Designing a minibinder against a DUF4276 family protein

The surface in question belongs to a DUF4276 family protein from Bacillota. It is built mostly from helices, with some loop and a little strand, and it mixes nonpolar side chains with polar and charged ones.

The target sequence is: MKYLWTEDTGAGLHFWKLVNQLFFDDALVVESKESNQGLLDALAEIDIKEDDKYYIAFDCVVDNQDIRNKYRMLKSIEDKAEGKIIILDMICFEYLILAFDKLVAWTGTGKTDKIKIREEVLSAIENHRINLSKIDDEKTLQYLAGFKRYSTERVMKSLVGEFTQNEKWSVKGQLMGECWYKDCCVSEHTDSLRCGKPEIDDGSEKMRMLIKSEEVQRVIGEGII

The binder has 63 residues and two helices, and it starts as: NSSSFTLKDLFALQDIAADIIKKIVKEINDDDEDEQDALYDALADIVDDALVDIYLFVKKLSS

A model of the two together, with the target as the first chain:
Amino acid sequence: MKYLWTEDTGAGLHFWKLVNQLFFDDALVVESKESNQGLLDALAEIDIKEDDKYYIAFDCVVDNQDIRNKYRMLKSIEDKAEGKIIILDMICFEYLILAFDKLVAWTGTGKTDKIKIREEVLSAIENHRINLSKIDDEKTLQYLAGFKRYSTERVMKSLVGEFTQNEKWSVKGQLMGECWYKDCCVSEHTDSLRCGKPEIDDGSEKMRMLIKSEEVQRVIGEGII
Amino acid sequence: NSSSFTLKDLFALQDIAADIIKKIVKEINDDDEDEQDALYDALADIVDDALVDIYLFVKKLSS
């Protein structure tokens, strides 16, 4: 049995369910454990059987020592699990959105300074956090200095907000739209890829493009076999 | 199972070790937080790997 466990309950869970449907023919058991701690608690209770595999979508933006500790322990477990526990190298869901090469085109943003800042931040990601020594652009450094409590997670969420808030259906970090989970106009739906409303079907097409992105394909191809 | 060494026990040991490593790192270099973090991560890497080895060894004894 192959499992995919995510810490996300909203857009991230929808994303992984769609990945399962599009690329794995629903062969994975996709479940939310509601938090990084929930993932750890679930892992602590498993009895790893010979034919079982667990793919873990852990939010591993290592902005604090507790997250670094849990990620380090998980990687050591992965190294010794003989391929039965695999930690997906995704960093976080916001990173997958920001790494999508067509993000600017699909969101239609005219914020040229934010486009530059995104490029600088993405190129400076090292060991699951922003390496400030790799950033020379003054506007990018000023943007980062504007955070009272700087963290890679807060920067990524802010940038996602800059790009997605201008789209009529991808509001407030909910790129997939809530229609899938709120029984949109089509009906009962957690397994449905199509709503039948033009604006929601456009959102589904954008999500399919995100899932086919180079970064998502790397994460799927390197982690899920 | 209160008689077996679980992953929950492993993470509890990691938390204890983390507190000890933090104290050691601070005694070595109280002034430079970046150097403290680097030293912490280096020591924690060694300790965490050893803890996982111990866990797997004890698990084999129980099987």

Every structure here is computed, and every effect on binding comes from a calculation on the interface rather than from an experiment. Each variant is made from the best design so far, called the reference, and is compared with it. Substitutions carry forward only when their variant becomes the reference.

What happens with Y40H, in the binder's second helix? The prediction is essentially unchanged, and the starting design remains the reference. Histidine offers a smaller polar ring than tyrosine, but neither design can be placed reliably on the target, so there are no contacts to compare.

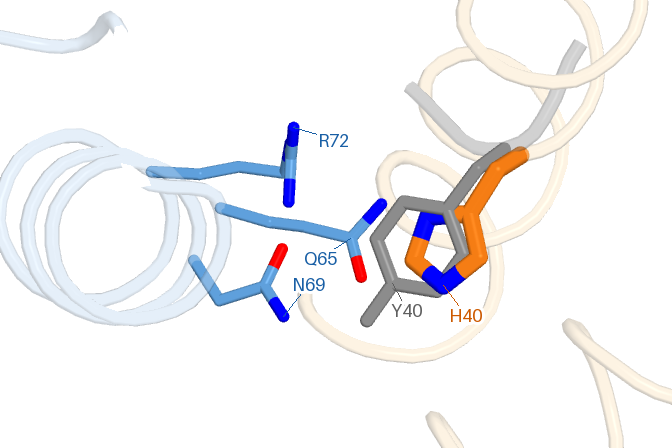
Y40H is shown with the old side chain in gray, the new one in orange, and target Gln65, Asn69 and Arg72 in blue. Each close-up shows one of several predicted models, with close polar atoms joined by dashes; only those that persist from model to model count as bonds in the text.

How does A44Y, a turn further along that helix, fare? It ranks lower. A methyl group gives way to a bulky aromatic ring, but the binder's position stays uncertain and no contact explains the loss.

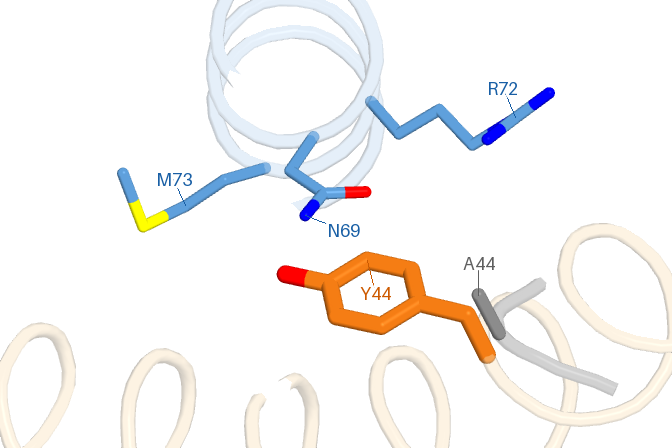
A44Y appears with target Asn69, Arg72 and Met73.

What about a phenylalanine on each helix, with D15F and V52F? The calculation disfavors the pair. It removes a charge and adds nonpolar surface without settling the binder anywhere, and neither substitution can be singled out.

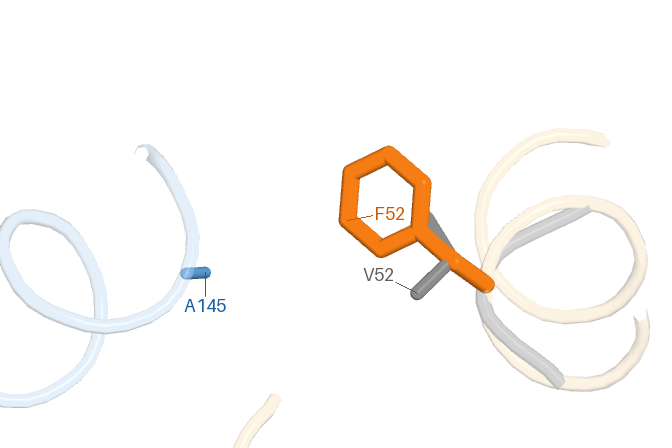
V52F is drawn with target Ala145, the old binder laid onto the new pose.

Where do F11T in the first helix and Y40L in the second lead? They come out behind in the prediction. Both trade aromatic rings for smaller side chains, though without a dependable model of the complex the cause remains open.

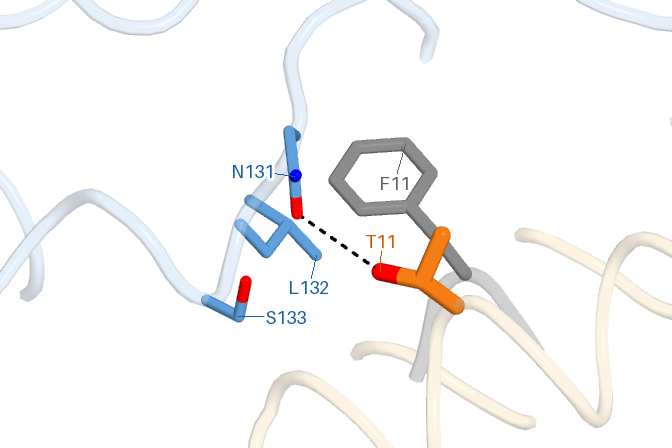
F11T is drawn with target Asn131, Leu132 and Ser133, the old binder laid onto the new pose.

What if L7Y enlarges a side chain in the first helix while L51V shortens one in the second? The result is a predicted loss. The docking is again too uncertain to say why.

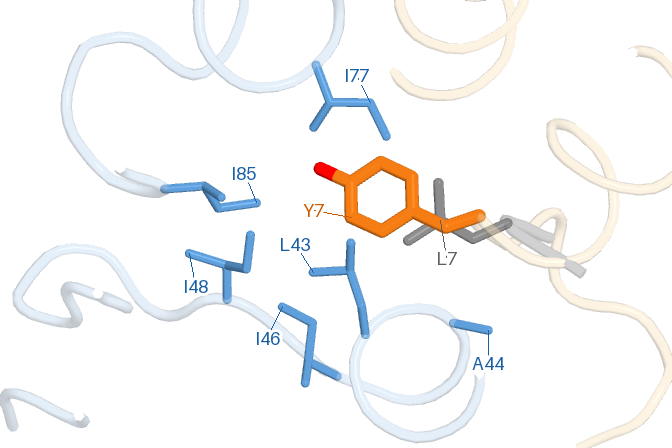
L7Y is shown with target Leu43, Ala44, Ile46, Ile48, Ile77 and Ile85.

What does F11V do by itself? It ranks lower than the start. Valine is smaller than phenylalanine and less at home in a helix, and either could matter, but there are no trustworthy contacts to consult.

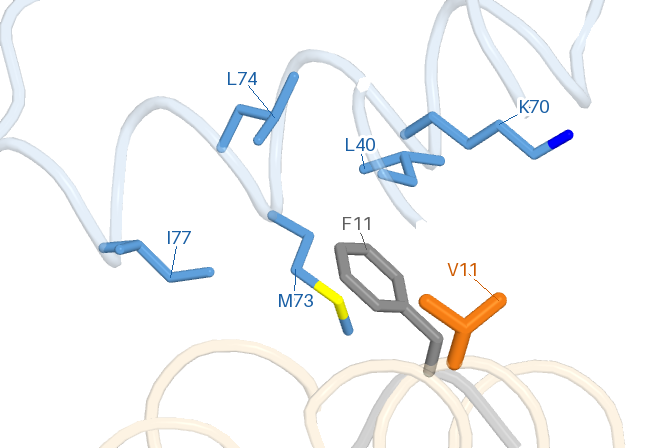
F11V appears with target Leu40, Lys70, Met73, Leu74 and Ile77.

Does lengthening an acid in the second helix, with D48E, matter? It is disfavored by the calculation. Glutamate keeps the negative charge and carries it one carbon further out. The binder still has no well-defined position, which leaves the loss unexplained.

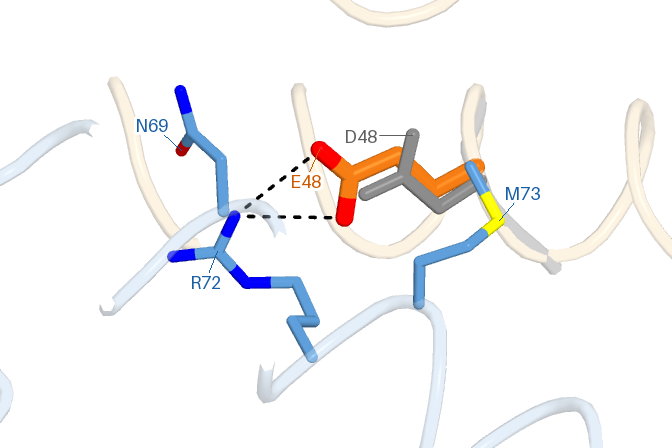
D48E is shown with target Asn69, Arg72 and Met73.

How do D48L and L56F, both in the second helix, fare together? They bring a large predicted gain, and this variant becomes the reference. The binder now takes a definite position. Its Leu48 lies against target Asn69, Arg72 and Met73, while its Phe56 nestles among target Ile48, Ile77, Lys80 and Ala81. Leucine plausibly suits the methionine and the arginine's carbon stem better than either acid does, and the ring may fill a largely nonpolar patch. Because the substitutions arrive together, neither can claim the gain alone.

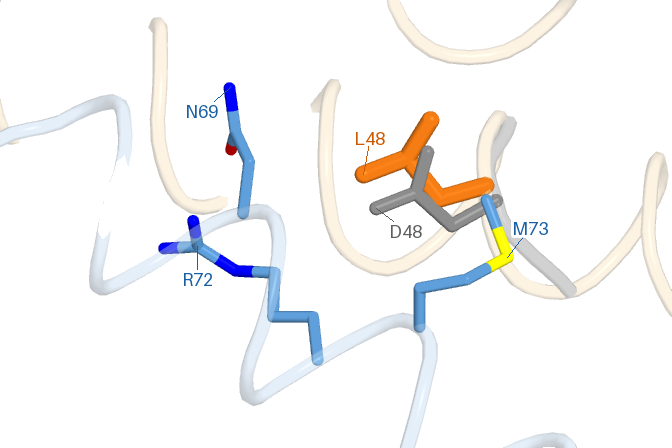
D48L is shown with target Asn69, Arg72 and Met73.

What does L7Y do on this reference? It is predicted to destabilize the complex. Binder Leu7 touches target Ala44 and Ile48, whereas tyrosine keeps Ala44, leaves Ile48 and reaches Leu43, Ile77 and Ile85. The longer reach does not pay, perhaps because a rigid ring with a polar hydroxyl fits these nonpolar neighbors poorly.

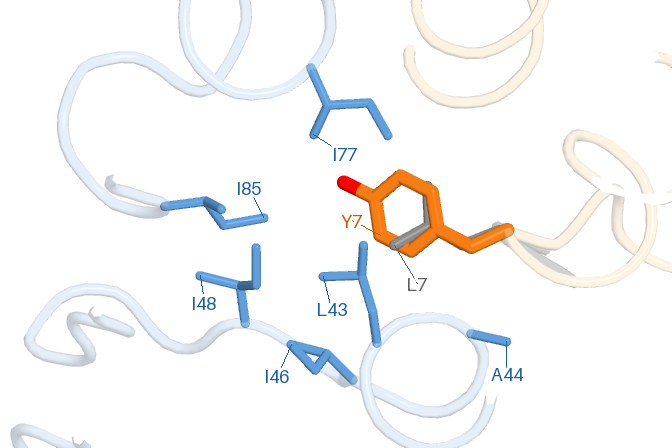
L7Y appears with target Leu43, Ala44, Ile46, Ile48, Ile77 and Ile85.

What follows from F11T with S63D, at the binder's tail? The variant ranks far lower. Binder Phe11 spans target Leu40, Ala44, Met73 and Ile77, but threonine only grazes Gln37 and Met73. Binder Gln14 and Asp15 also let go of target Lys70, and binder Leu48 leaves Met73. New salt bridges from binder Asp37 to target Arg68 and Arg129 do not compensate. Position 63 makes no lasting contact in either form, so the missing ring is the likelier cause, although this pair cannot prove it.

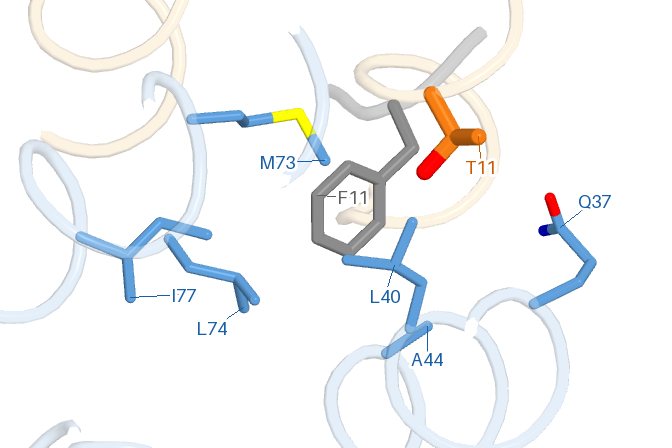
F11T is drawn with target Gln37, Leu40, Ala44, Met73, Leu74 and Ile77.

How does the complex respond to D53S, in the second helix? It ranks about level, and the reference keeps Asp53. That aspartate rests against target Lys80 and forms a salt bridge with it, while serine hardly reaches the lysine. The bridge may be worth little in competition with water, or a new contact between binder Asp45 and target Arg72 may offset its loss.

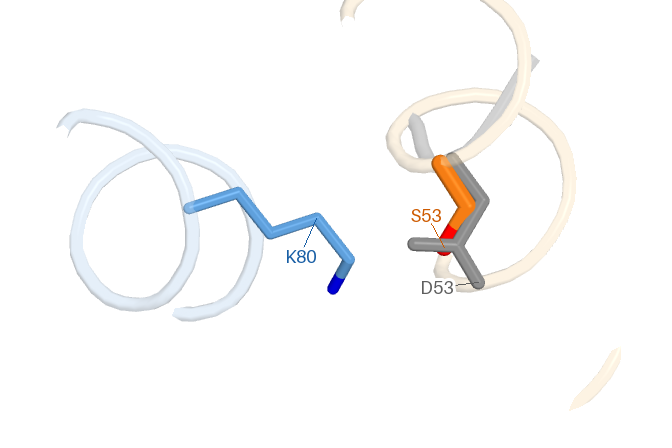
D53S is shown with target Lys80.

What does Y40H do in the present background? It is predicted to stabilize the complex, and His40 joins the reference. Tyrosine lies against target Gln65 and Asn69 and hydrogen-bonds to Asn69. Histidine stays against Gln65 and hydrogen-bonds to both, which suggests that its compact ring suits these amides. Further off, binder Lys8 gains a backbone-to-backbone hydrogen bond with target Ala44 and a salt bridge with Glu45, binder Phe11 reaches target Leu43, and binder Asp15 no longer sits close to the like charge of target Asp66. The same substitution made no difference at the start, presumably because it needs a settled interface.

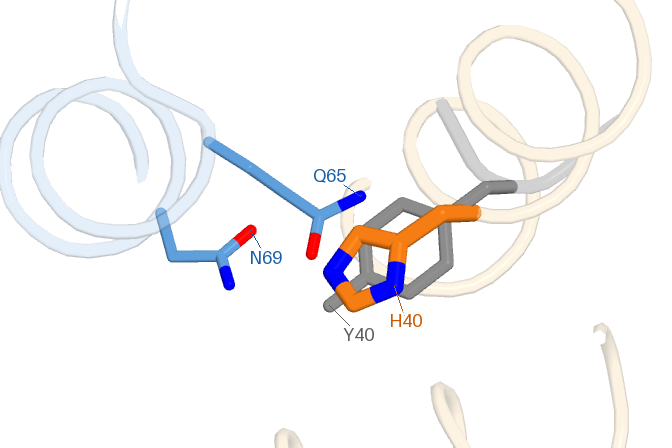
Y40H appears with target Gln65 and Asn69.

What happens when F56E exchanges a ring for an acid? The predicted loss is large. Binder Phe56 sits against target Ile77, Lys80 and Ala81, and with glutamate the binder can no longer be placed reliably. One might expect an acid to pair with Lys80, but this patch appears to need nonpolar bulk.

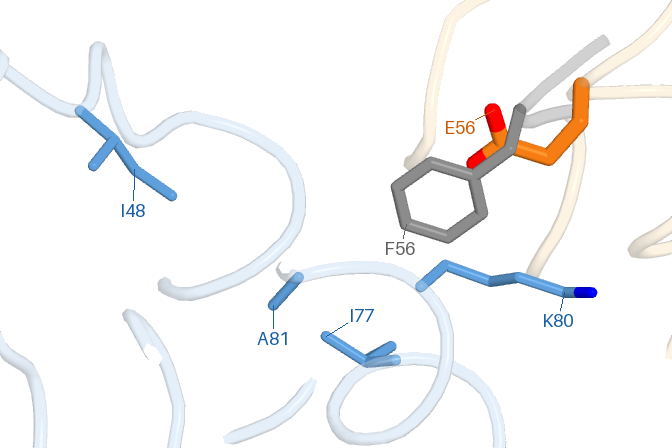
F56E is drawn with target Ile48, Ile77, Lys80 and Ala81.

How does F11V fare on this reference? It comes out far behind in the prediction. The ring covers target Leu40, Leu43, Ala44, Met73 and Ile77, whereas valine merely brushes Met73, and binder His40 loses its hydrogen bond to target Gln65. This variant isolates position 11. Since valine is also nonpolar, size and shape seem to be what count, in keeping with the threonine variants.

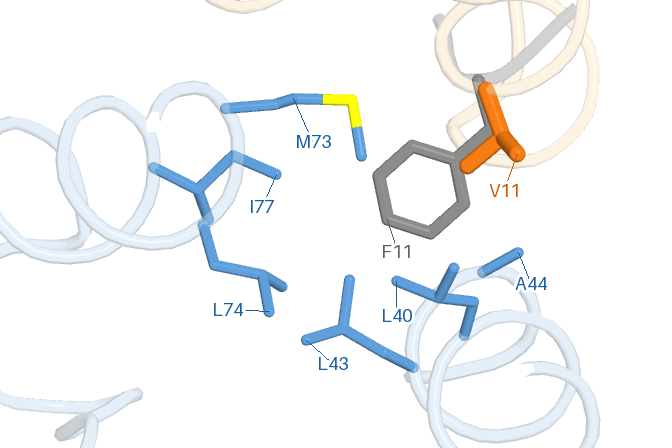
F11V is shown with target Leu40, Leu43, Ala44, Met73, Leu74 and Ile77.

What about L10A with K22I, both in the first helix? The calculation disfavors them. Binder Leu10 leans on target Met73 and Ile77, and alanine retains only a faint touch on Met73. Position 22 skims target Gln65 either way. Binder Leu7 picks up target Leu43 and Ile77, but binder Lys8 loses target Ala44, binder Phe11 loses Leu43, and binder Asp15 again approaches target Asp66. Thinner packing at position 10 is a plausible cause, though K22I may contribute.

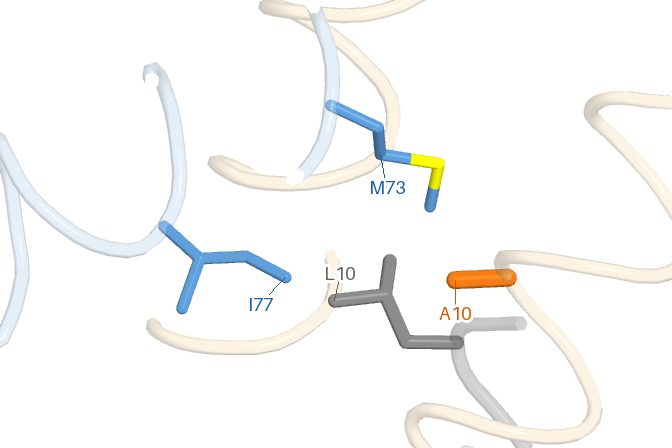
L10A appears with target Met73 and Ile77.

How does the complex respond to D49S, in the second helix? It ranks lower. Binder Asp49 hydrogen-bonds to target Ser76 and forms a salt bridge with Lys80, while serine scarcely meets Ser76. Binder Val52 and Asp53 also stop resting on Lys80, and binder His40 loses its bond to target Gln65. Asp49 thus seems to help hold its neighbors in place, and to matter more than Asp53 despite sharing a partner.

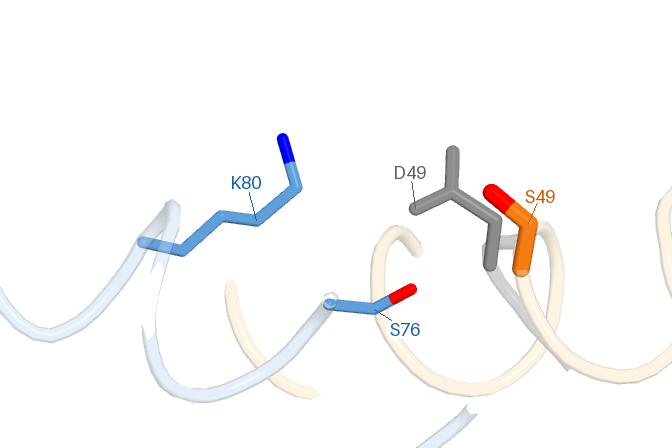
D49S is drawn with target Ser76 and Lys80.

What if H40Y accompanies D49S? The pair is strongly disfavored by the calculation. The binder's placement becomes uncertain, so the links from position 40 to target Gln65 and Asn69, and from position 49 to target Ser76 and Lys80, can no longer be traced. D49S alone costs less, which suggests that restoring tyrosine compounds the loss.

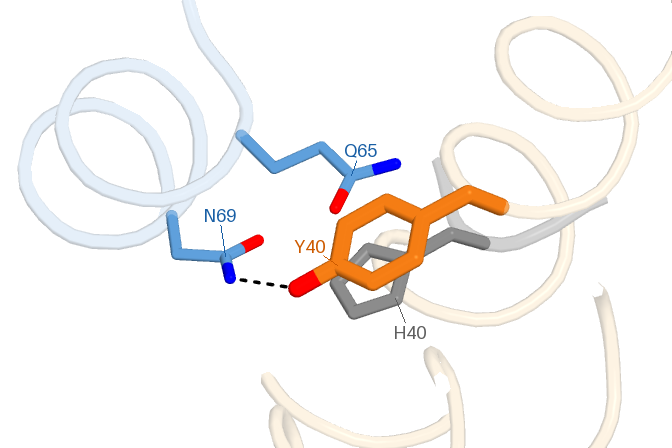
H40Y is shown with target Gln65 and Asn69.

What does K59Q do, near the end of the second helix? It comes out ahead in the prediction and becomes the reference. Binder Lys59 has no consistent partner, whereas glutamine settles against target Ile48. Binder Tyr55 also meets Ile48, and binder Ser62 hydrogen-bonds to target Lys49, although binder Phe11 loses touch with target Ile77. Removing a positive charge near Lys49 may let this end of the helix lie closer.

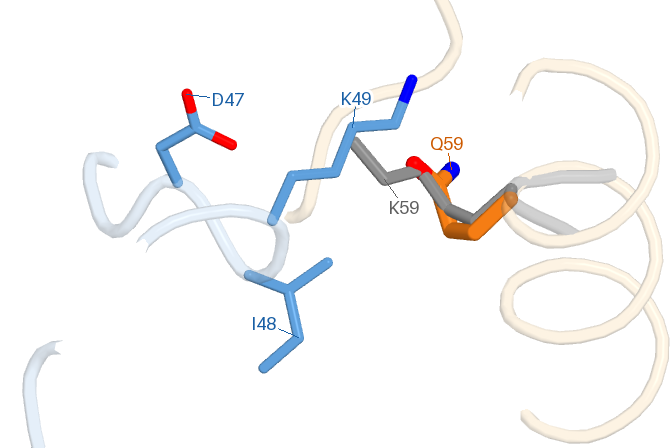
K59Q appears with target Asp47, Ile48 and Lys49.

The best design overall carries Y40H, D48L, L56F and K59Q. It ranks far higher than the start, and its interface is predicted with confidence.

Its sequence is: NSSSFTLKDLFALQDIAADIIKKIVKEINDDDEDEQDALHDALADIVLDALVDIYFFVQKLSS

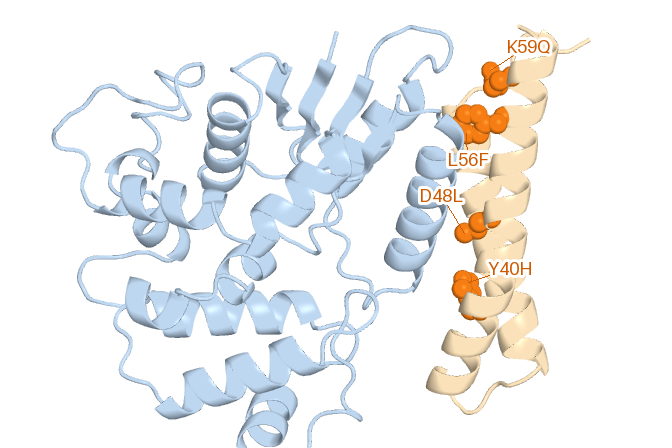
The whole final complex shows the target in pale blue and the binder in pale orange, with side chains that differ from the start as orange spheres.

What, then, does this target want from a binder? The predictions favor large nonpolar rings at binder positions 11 and 56, with Phe11 against target Leu40, Leu43, Ala44 and Met73, and Phe56 against target Ile48, Ile77, Lys80 and Ala81. Leucine is favored over tyrosine at binder position 7. Leucines at 10 and 48 also belong to the best design, though the evidence for each comes from paired substitutions.

Around these, the predictions favor a compact hydrogen-bonding histidine at position 40 beside target Gln65 and Asn69, an aspartate at 49 for target Ser76 and Lys80, and a neutral glutamine at 59 beside target Ile48. In the final model, binder Glu33, Asp34, Asp37, Asp41 and Asp45 pair with the target's Arg68, Arg72 and Arg149, but no variant tests their worth. The calculations argue against shrinking position 11, placing an acid at 56 and probably at 48, or trading Asp49 for serine, while the acid at 53 appears dispensable.